The target is the biopolymer transport protein ExbD/TolR from Bacteroidales.

Target sequence: MLLPQGKQQTSAKPLTRVIIDKDLNFYAGFGNEKEQPLQLAELTTFLQACADKEPEMYVALYADESVPYREIVRILNIANENHFKMVLATRPPEEK

Starting nanobody, numbered sequentially along its chain: EVQLVESGGGLVQPGGSLRLSCAASGFTVKDNLMSWVRQAPGKGLEWIGRILPIGVTFYNPSLKSLVTISRDNSKNTLYLQMNSLRAEDTATYYCAKLRSVSFKDGRLEPDKDYWGQGTTVTVSS

Predicted starting complex, target first:
Amino acid sequence: MLLPQGKQQTSAKPLTRVIIDKDLNFYAGFGNEKEQPLQLAELTTFLQACADKEPEMYVALYADESVPYREIVRILNIANENHFKMVLATRPPEEK
Amino acid sequence: EVQLVESGGGLVQPGGSLRLSCAASGFTVKDNLMSWVRQAPGKGLEWIGRILPIGVTFYNPSLKSLVTISRDNSKNTLYLQMNSLRAEDTATYYCAKLRSVSFKDGRLEPDKDYWGQGTTVTVSS
């Protein structure tokens, strides 16, 4: 499930989140915890632990708009190979 | 205010075991990425391992069989268990709270890194 659209619905966040910043650093979080640094090689282990706690989860992927598309595809393929349901959420809605 | 205080270091014989503690204040250990790092005399920093808020641990492959990271959330304390110690494990051991980012309004807001002062382990017969 993607985040609700619109500013008045922004308090809820997806249970499982993965973020890629402009320098290709990875961060991930589960539940109400802050997102923490994670190496790419650690991603599947982290997501499996999340799935063990919440088998019906989906993973929201947030990527800085400057992240090359091939890197996003690579992450989506890793998720697919490991049977994680991952949904791309590239950025929050524009607010101005 | 964030503080990390390591303890439990000392002199240990080769083959021995030692448990280091890191008492934390100013933040909740279970909600943060916590790491152990060491520095042998005259050497650079060597990453030992880390524990994520969800409880997953990651270790330096060269140390994986010798160390275990755990925490006691009721005491807000991080632990490093070391077994089968050798002379090359002589070092100052640090715990660290590494920076994180917040997903608020889609903006990334990194935290600061915090380190303890370290506790010294000497492995010698």

All structures and binding outcomes here are computational estimates, not measurements.

The first round mutates the binder's isoleucine 54 to valine, leucine 98 to tyrosine, serine 100 to threonine and valine 101 to tryptophan. The set is predicted to destabilize the complex greatly. In the starting design, which is retained, Ile54 of CDR2 nestles among the target's Phe30, Phe46, Ala49, Cys50 and Lys53, while Val101 of CDR3 meets target Tyr27 and Glu35. The variant cannot be placed reliably, and no single mutation can be blamed.

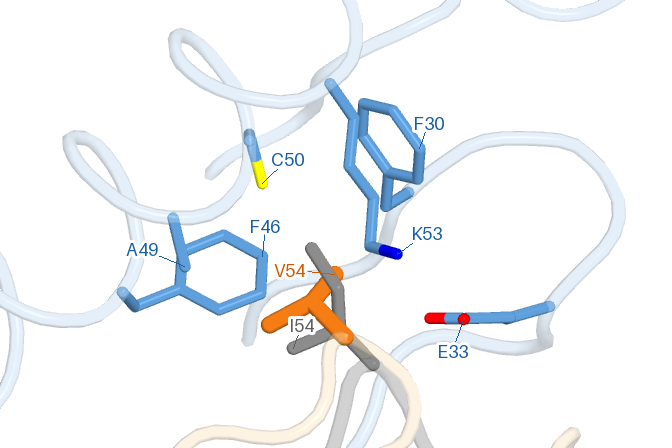
Isoleucine 54 to valine near target Phe30 and Phe46, with the old side chain gray, the new one orange and target residues blue. In every panel, a dashed line is a polar contact in that particular model; only those that persist from model to model count as bonds in the text.

Phenylalanine 58 to lysine, in CDR2, scores below the starting design and is dropped. The phenyl ring lies against Glu42 and Thr45 on a target helix. Lysine could in principle pair with that glutamate, but its model is uncertain, suggesting that a broad packing surface matters more here than charge.

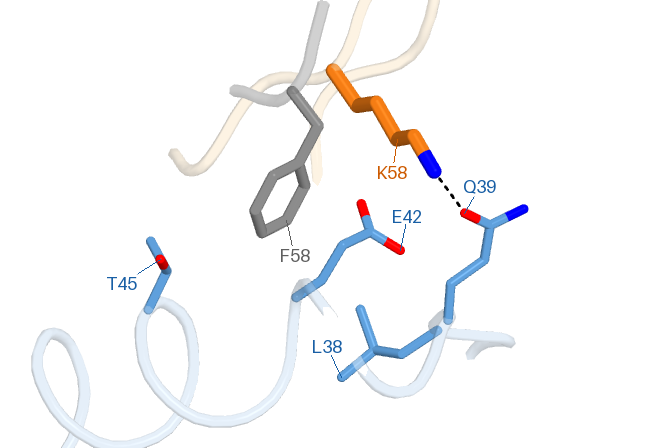
Phenylalanine 58 to lysine, beside target Glu42 and Thr45.

In CDR1, asparagine 32 to proline is predicted to be neutral. Either residue only grazes target Gln36, so there seems little to gain or lose. Asn32 stays.

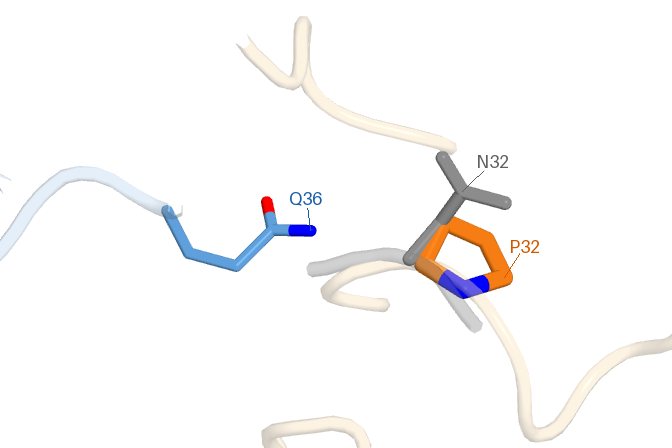
Asparagine 32 to proline, beside target Gln36.

With aspartate 111 to leucine in CDR3, the modelled interaction gets much stronger. A salt bridge to target Lys34 gives way to packing against the same residue, whose long hydrocarbon stem can partner a nonpolar side chain. The binder's Arg99 also gains contact with target Pro37, and its Leu108 with target Tyr27, so the benefit may come partly from the loop settling differently. This becomes the best design so far.

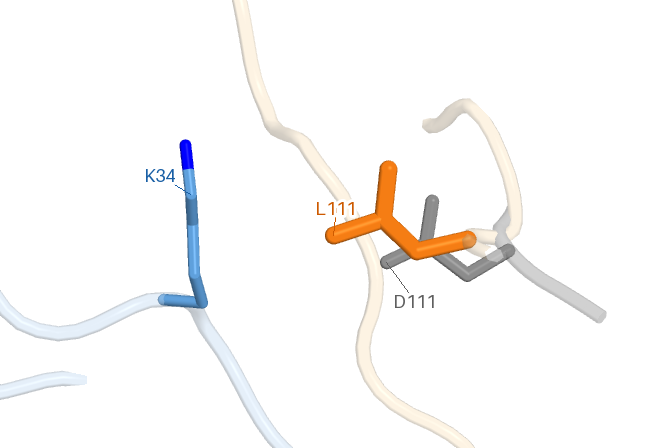
Aspartate 111 to leucine, beside target Lys34.

On that background, serine 100 to glutamine is computed to be favorable and is carried forward. The short CDR3 serine only brushes target Glu35, whereas glutamine rests against target Lys34. Its extra reach probably accounts for the gain.

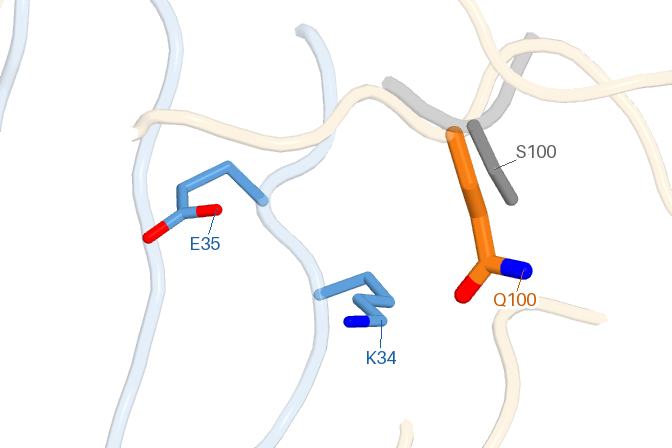
Serine 100 to glutamine, with target Lys34 and Glu35.

The next round combines valine 101 to tyrosine, serine 102 to threonine, glutamate 109 to threonine and leucine 111 back to aspartate, all in CDR3. Together they are predicted to stabilize the complex, and all enter the best design so far. Tyr101 keeps the main-chain hydrogen bond to target Glu35 and packs against target Tyr27 and now Pro37, both natural partners for an aromatic ring. Thr102 hardly reaches the target, and position 109 makes no lasting contact before or after.

Asp111 restores the salt bridge to target Lys34, and binder Gln100 gains contact with target Gln36. Meanwhile, the binder's Leu52 and Arg99 lose their packing on target Gln36 and Pro37, respectively, and its Phe103 loses a backbone hydrogen bond to target Glu35. The tyrosine is a plausible source of the net gain, but this round does not isolate it.

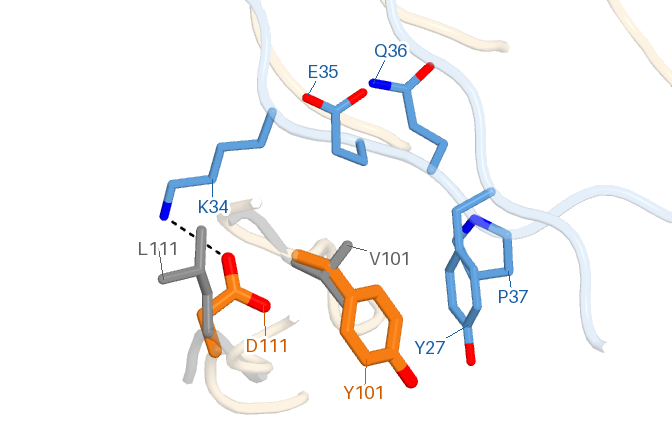
Valine 101 to tyrosine and leucine 111 to aspartate, with target Tyr27, Lys34 and Pro37.

Isoleucine 54 to tyrosine scores far below the best design so far. The ring still touches target Phe30 and Lys53 and reaches Glu33, but it gives up Phe46, Ala49 and Cys50 on the helix. It appears too large for the hydrophobic recess, and added packing by the binder's Leu33 and Leu52 does not compensate.

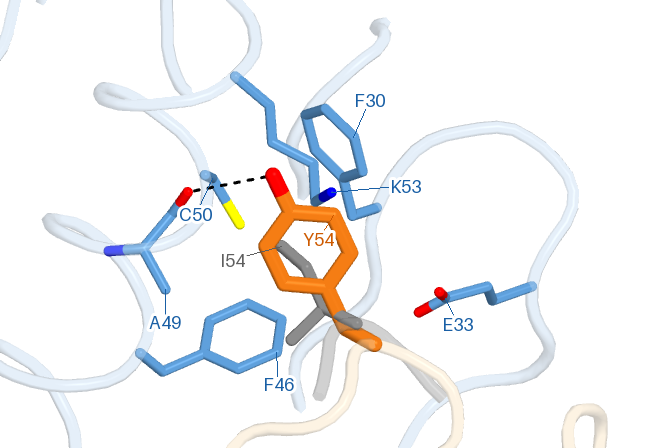
Isoleucine 54 to tyrosine, with target Phe30, Glu33, Phe46 and Lys53.

Phenylalanine 58 to arginine, arginine 99 to tyrosine, threonine 102 to isoleucine and phenylalanine 103 to leucine are jointly predicted to be highly deleterious. The binder loses the ring at 58 that covers target Glu42 and Thr45, and the ring at 103 that meets target Ile19, Glu35 and Tyr62. These losses may matter more than the changes at the peripheral positions 99 and 102, though no dependable model shows the new contacts.

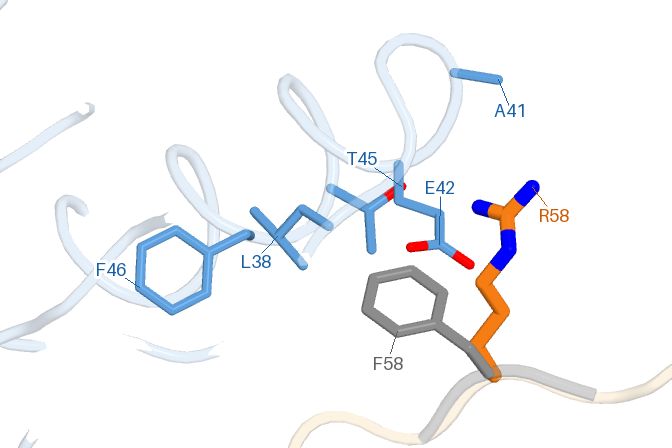
Phenylalanine 58 to arginine, overlaid on the earlier design's pose near target Glu42 and Thr45.

Another round mutates leucine 33 to isoleucine, phenylalanine 58 to histidine, glutamine 100 to leucine and phenylalanine 103 to asparagine. The modelled interaction gets much weaker. Both phenylalanines give way to smaller, more polar residues, and the glutamine lying against target Lys34 and Gln36 turns nonpolar. Lost aromatic packing is again a possible cause, but the variant's placement is too uncertain to tell.

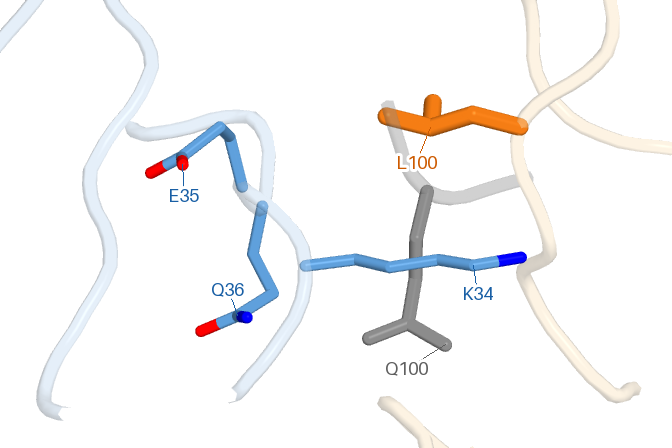
Glutamine 100 to leucine, overlaid on the earlier design's pose near target Lys34, Glu35 and Gln36.

Tyrosine 101 to lysine is computed to be strongly unfavorable. Lysine preserves the main-chain bond to target Glu35 and contact with Tyr27, but loses Pro37. Binder Gln100 also parts from target Gln36, and binder Lys97 comes close to the similarly charged target Lys34. Poorer packing and repulsion probably outweigh the contacts gained by the binder's Phe103 and Asp111, and Tyr101 stays.

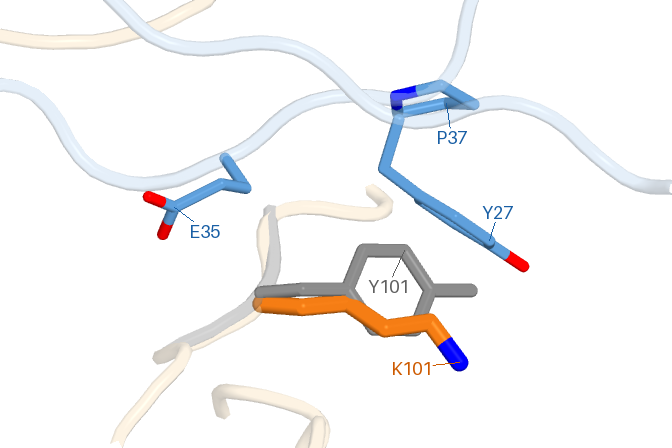
Tyrosine 101 to lysine, with target Tyr27, Glu35 and Pro37.

Threonine 102 to alanine scores about level with the best design so far and is not adopted. Only a glancing contact with target Lys34 disappears, which suggests that this side chain contributes little.

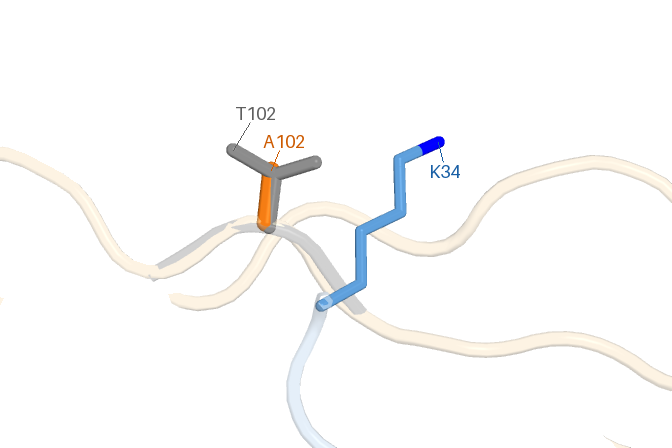
Threonine 102 to alanine, beside target Lys34.

Mutating isoleucine 54 to alanine is predicted to destabilize the complex. The packing in the recess around target Phe30 and Phe46 vanishes, and alanine makes only a backbone hydrogen bond to target Lys53. The penalty is smaller than for tyrosine, so underfilling this site may cost less than overfilling it.

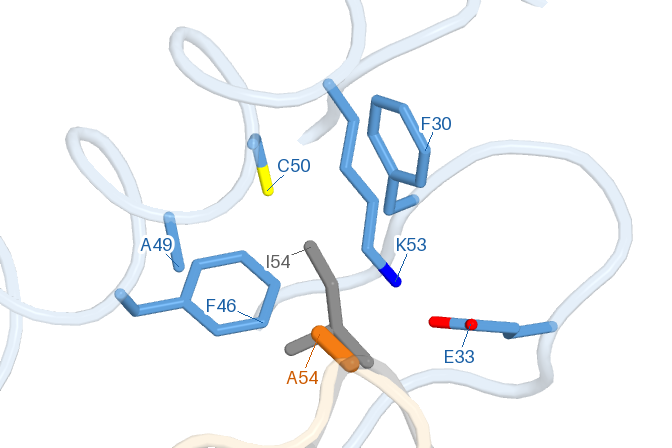
Isoleucine 54 to alanine, with target Phe30, Phe46 and Lys53.

A variant carrying isoleucine 54 to tyrosine, valine 56 to leucine, threonine 102 to glutamine and leucine 108 to phenylalanine scores far below the best design so far. Beforehand, Val56 only skims target Thr45 and Ala49, while Leu108 sits against target Ile19 and Tyr27. No trustworthy arrangement emerges for the larger side chains. Tyr54, already costly alone, could explain the result without the others.

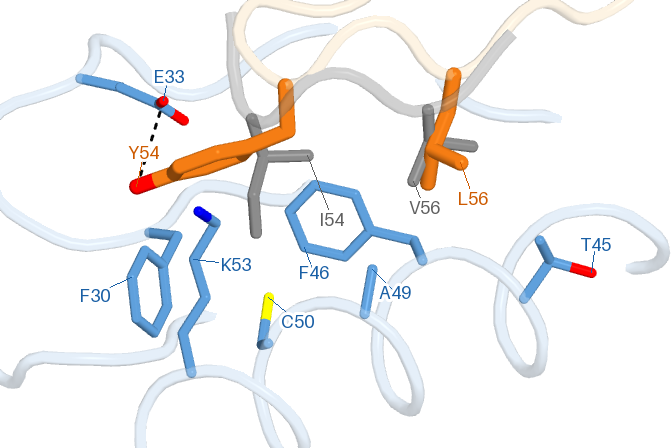
Isoleucine 54 to tyrosine and valine 56 to leucine, with target Phe30, Thr45, Phe46 and Ala49.

Leucine 33 to isoleucine, isoleucine 54 to leucine, phenylalanine 103 to tyrosine and leucine 108 to valine are together computed to be very unfavorable. Leu54 gains a backbone hydrogen bond to target Glu33 but misses Phe46, Val108 no longer reaches target Ile19, and binder Pro53 loses target Gln36. Ile33 packs against that glutamine, and Tyr103 keeps the old ring's partners while adding target Arg91. Even conservative mutations seem able to loosen the hydrophobic fit, although their effects cannot be separated here.

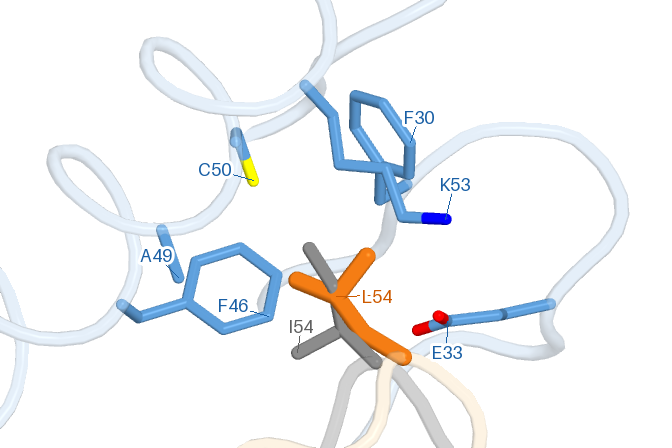
Isoleucine 54 to leucine, with target Phe30, Glu33 and Phe46.

The following round mutates arginine 50 to isoleucine, leucine 52 to serine, proline 53 to threonine and leucine 108 to tyrosine, and the modelled interaction weakens sharply. In the best design so far, Arg50 forms a salt bridge with target Glu42 and a hydrogen bond to the backbone of target Pro37. Leu52 covers target Phe46, and Pro53 meets target Glu33 and Gln36. Replacing so much of CDR2 plausibly undoes this fit, but the new contacts cannot be established.

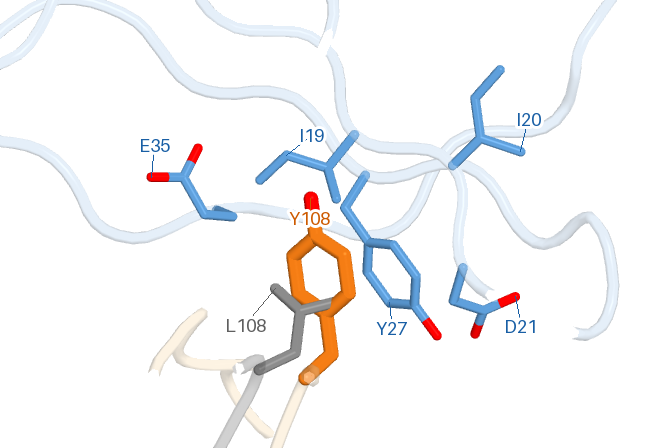
Leucine 108 to tyrosine, overlaid on the earlier design's pose near target Ile19, Asp21 and Tyr27.

Arginine 50 to asparagine, phenylalanine 58 to histidine, glutamine 100 to arginine and tyrosine 101 to glutamate are predicted to be strongly deleterious as a group. Asparagine cannot form the salt bridge to target Glu42. In the earlier geometry, Arg100 would also lie near target Lys34 and Glu101 near target Glu35. Repulsion between like charges is only an inference, since the variant has no convincing placement.

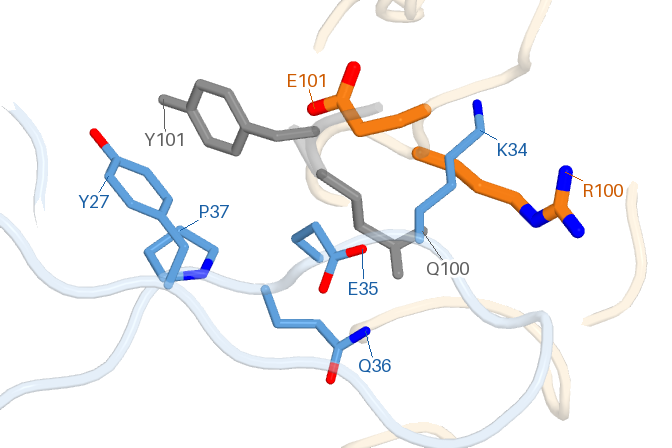
Glutamine 100 to arginine and tyrosine 101 to glutamate, overlaid on the earlier design's pose near target Tyr27, Lys34 and Glu35.

The best design overall comes from the sixth round and scores far above the start, differing from it by Gln100, Tyr101, Thr102 and Thr109.

Final sequence: EVQLVESGGGLVQPGGSLRLSCAASGFTVKDNLMSWVRQAPGKGLEWIGRILPIGVTFYNPSLKSLVTISRDNSKNTLYLQMNSLRAEDTATYYCAKLRQYTFKDGRLTPDKDYWGQGTTVTVSS

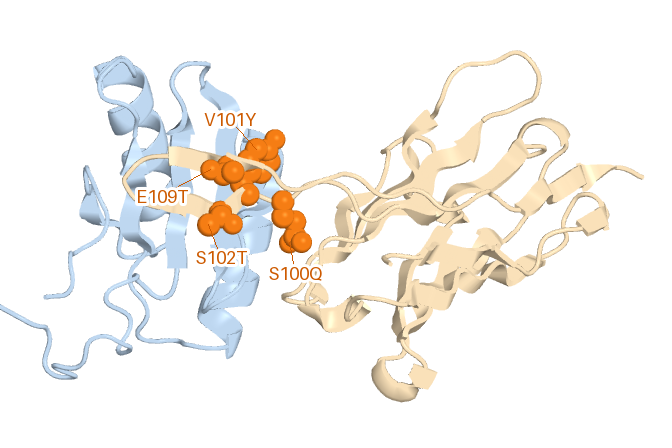
The whole final complex, with the target pale blue, the binder pale orange and side chains that differ from the start as orange spheres.

Against this target, the predictions favor a binder that holds the helix with CDR2 and the neighboring strands with CDR3. In CDR2, the clearest preference is for isoleucine at 54, sized to the recess by target Phe30 and Phe46. Around it, the favored design keeps phenylalanine at 58, nonpolar Leu52 and Pro53, and Arg50 paired with target Glu42.

In CDR3, the predictions favor glutamine's reach at 100 and tyrosine at 101, with its backbone bonded to target Glu35, while hydrophobic Phe103 and Leu108 cover target Ile19. Position 111 can meet target Lys34 through packing or charge: leucine scores far higher in the only isolated comparison, although the final design carries aspartate. Positions 32 and 102 appear tolerant. The mutations to avoid are those that shrink or enlarge residue 54, put lysine at 58 or 101, or replace several of the main packing residues at once.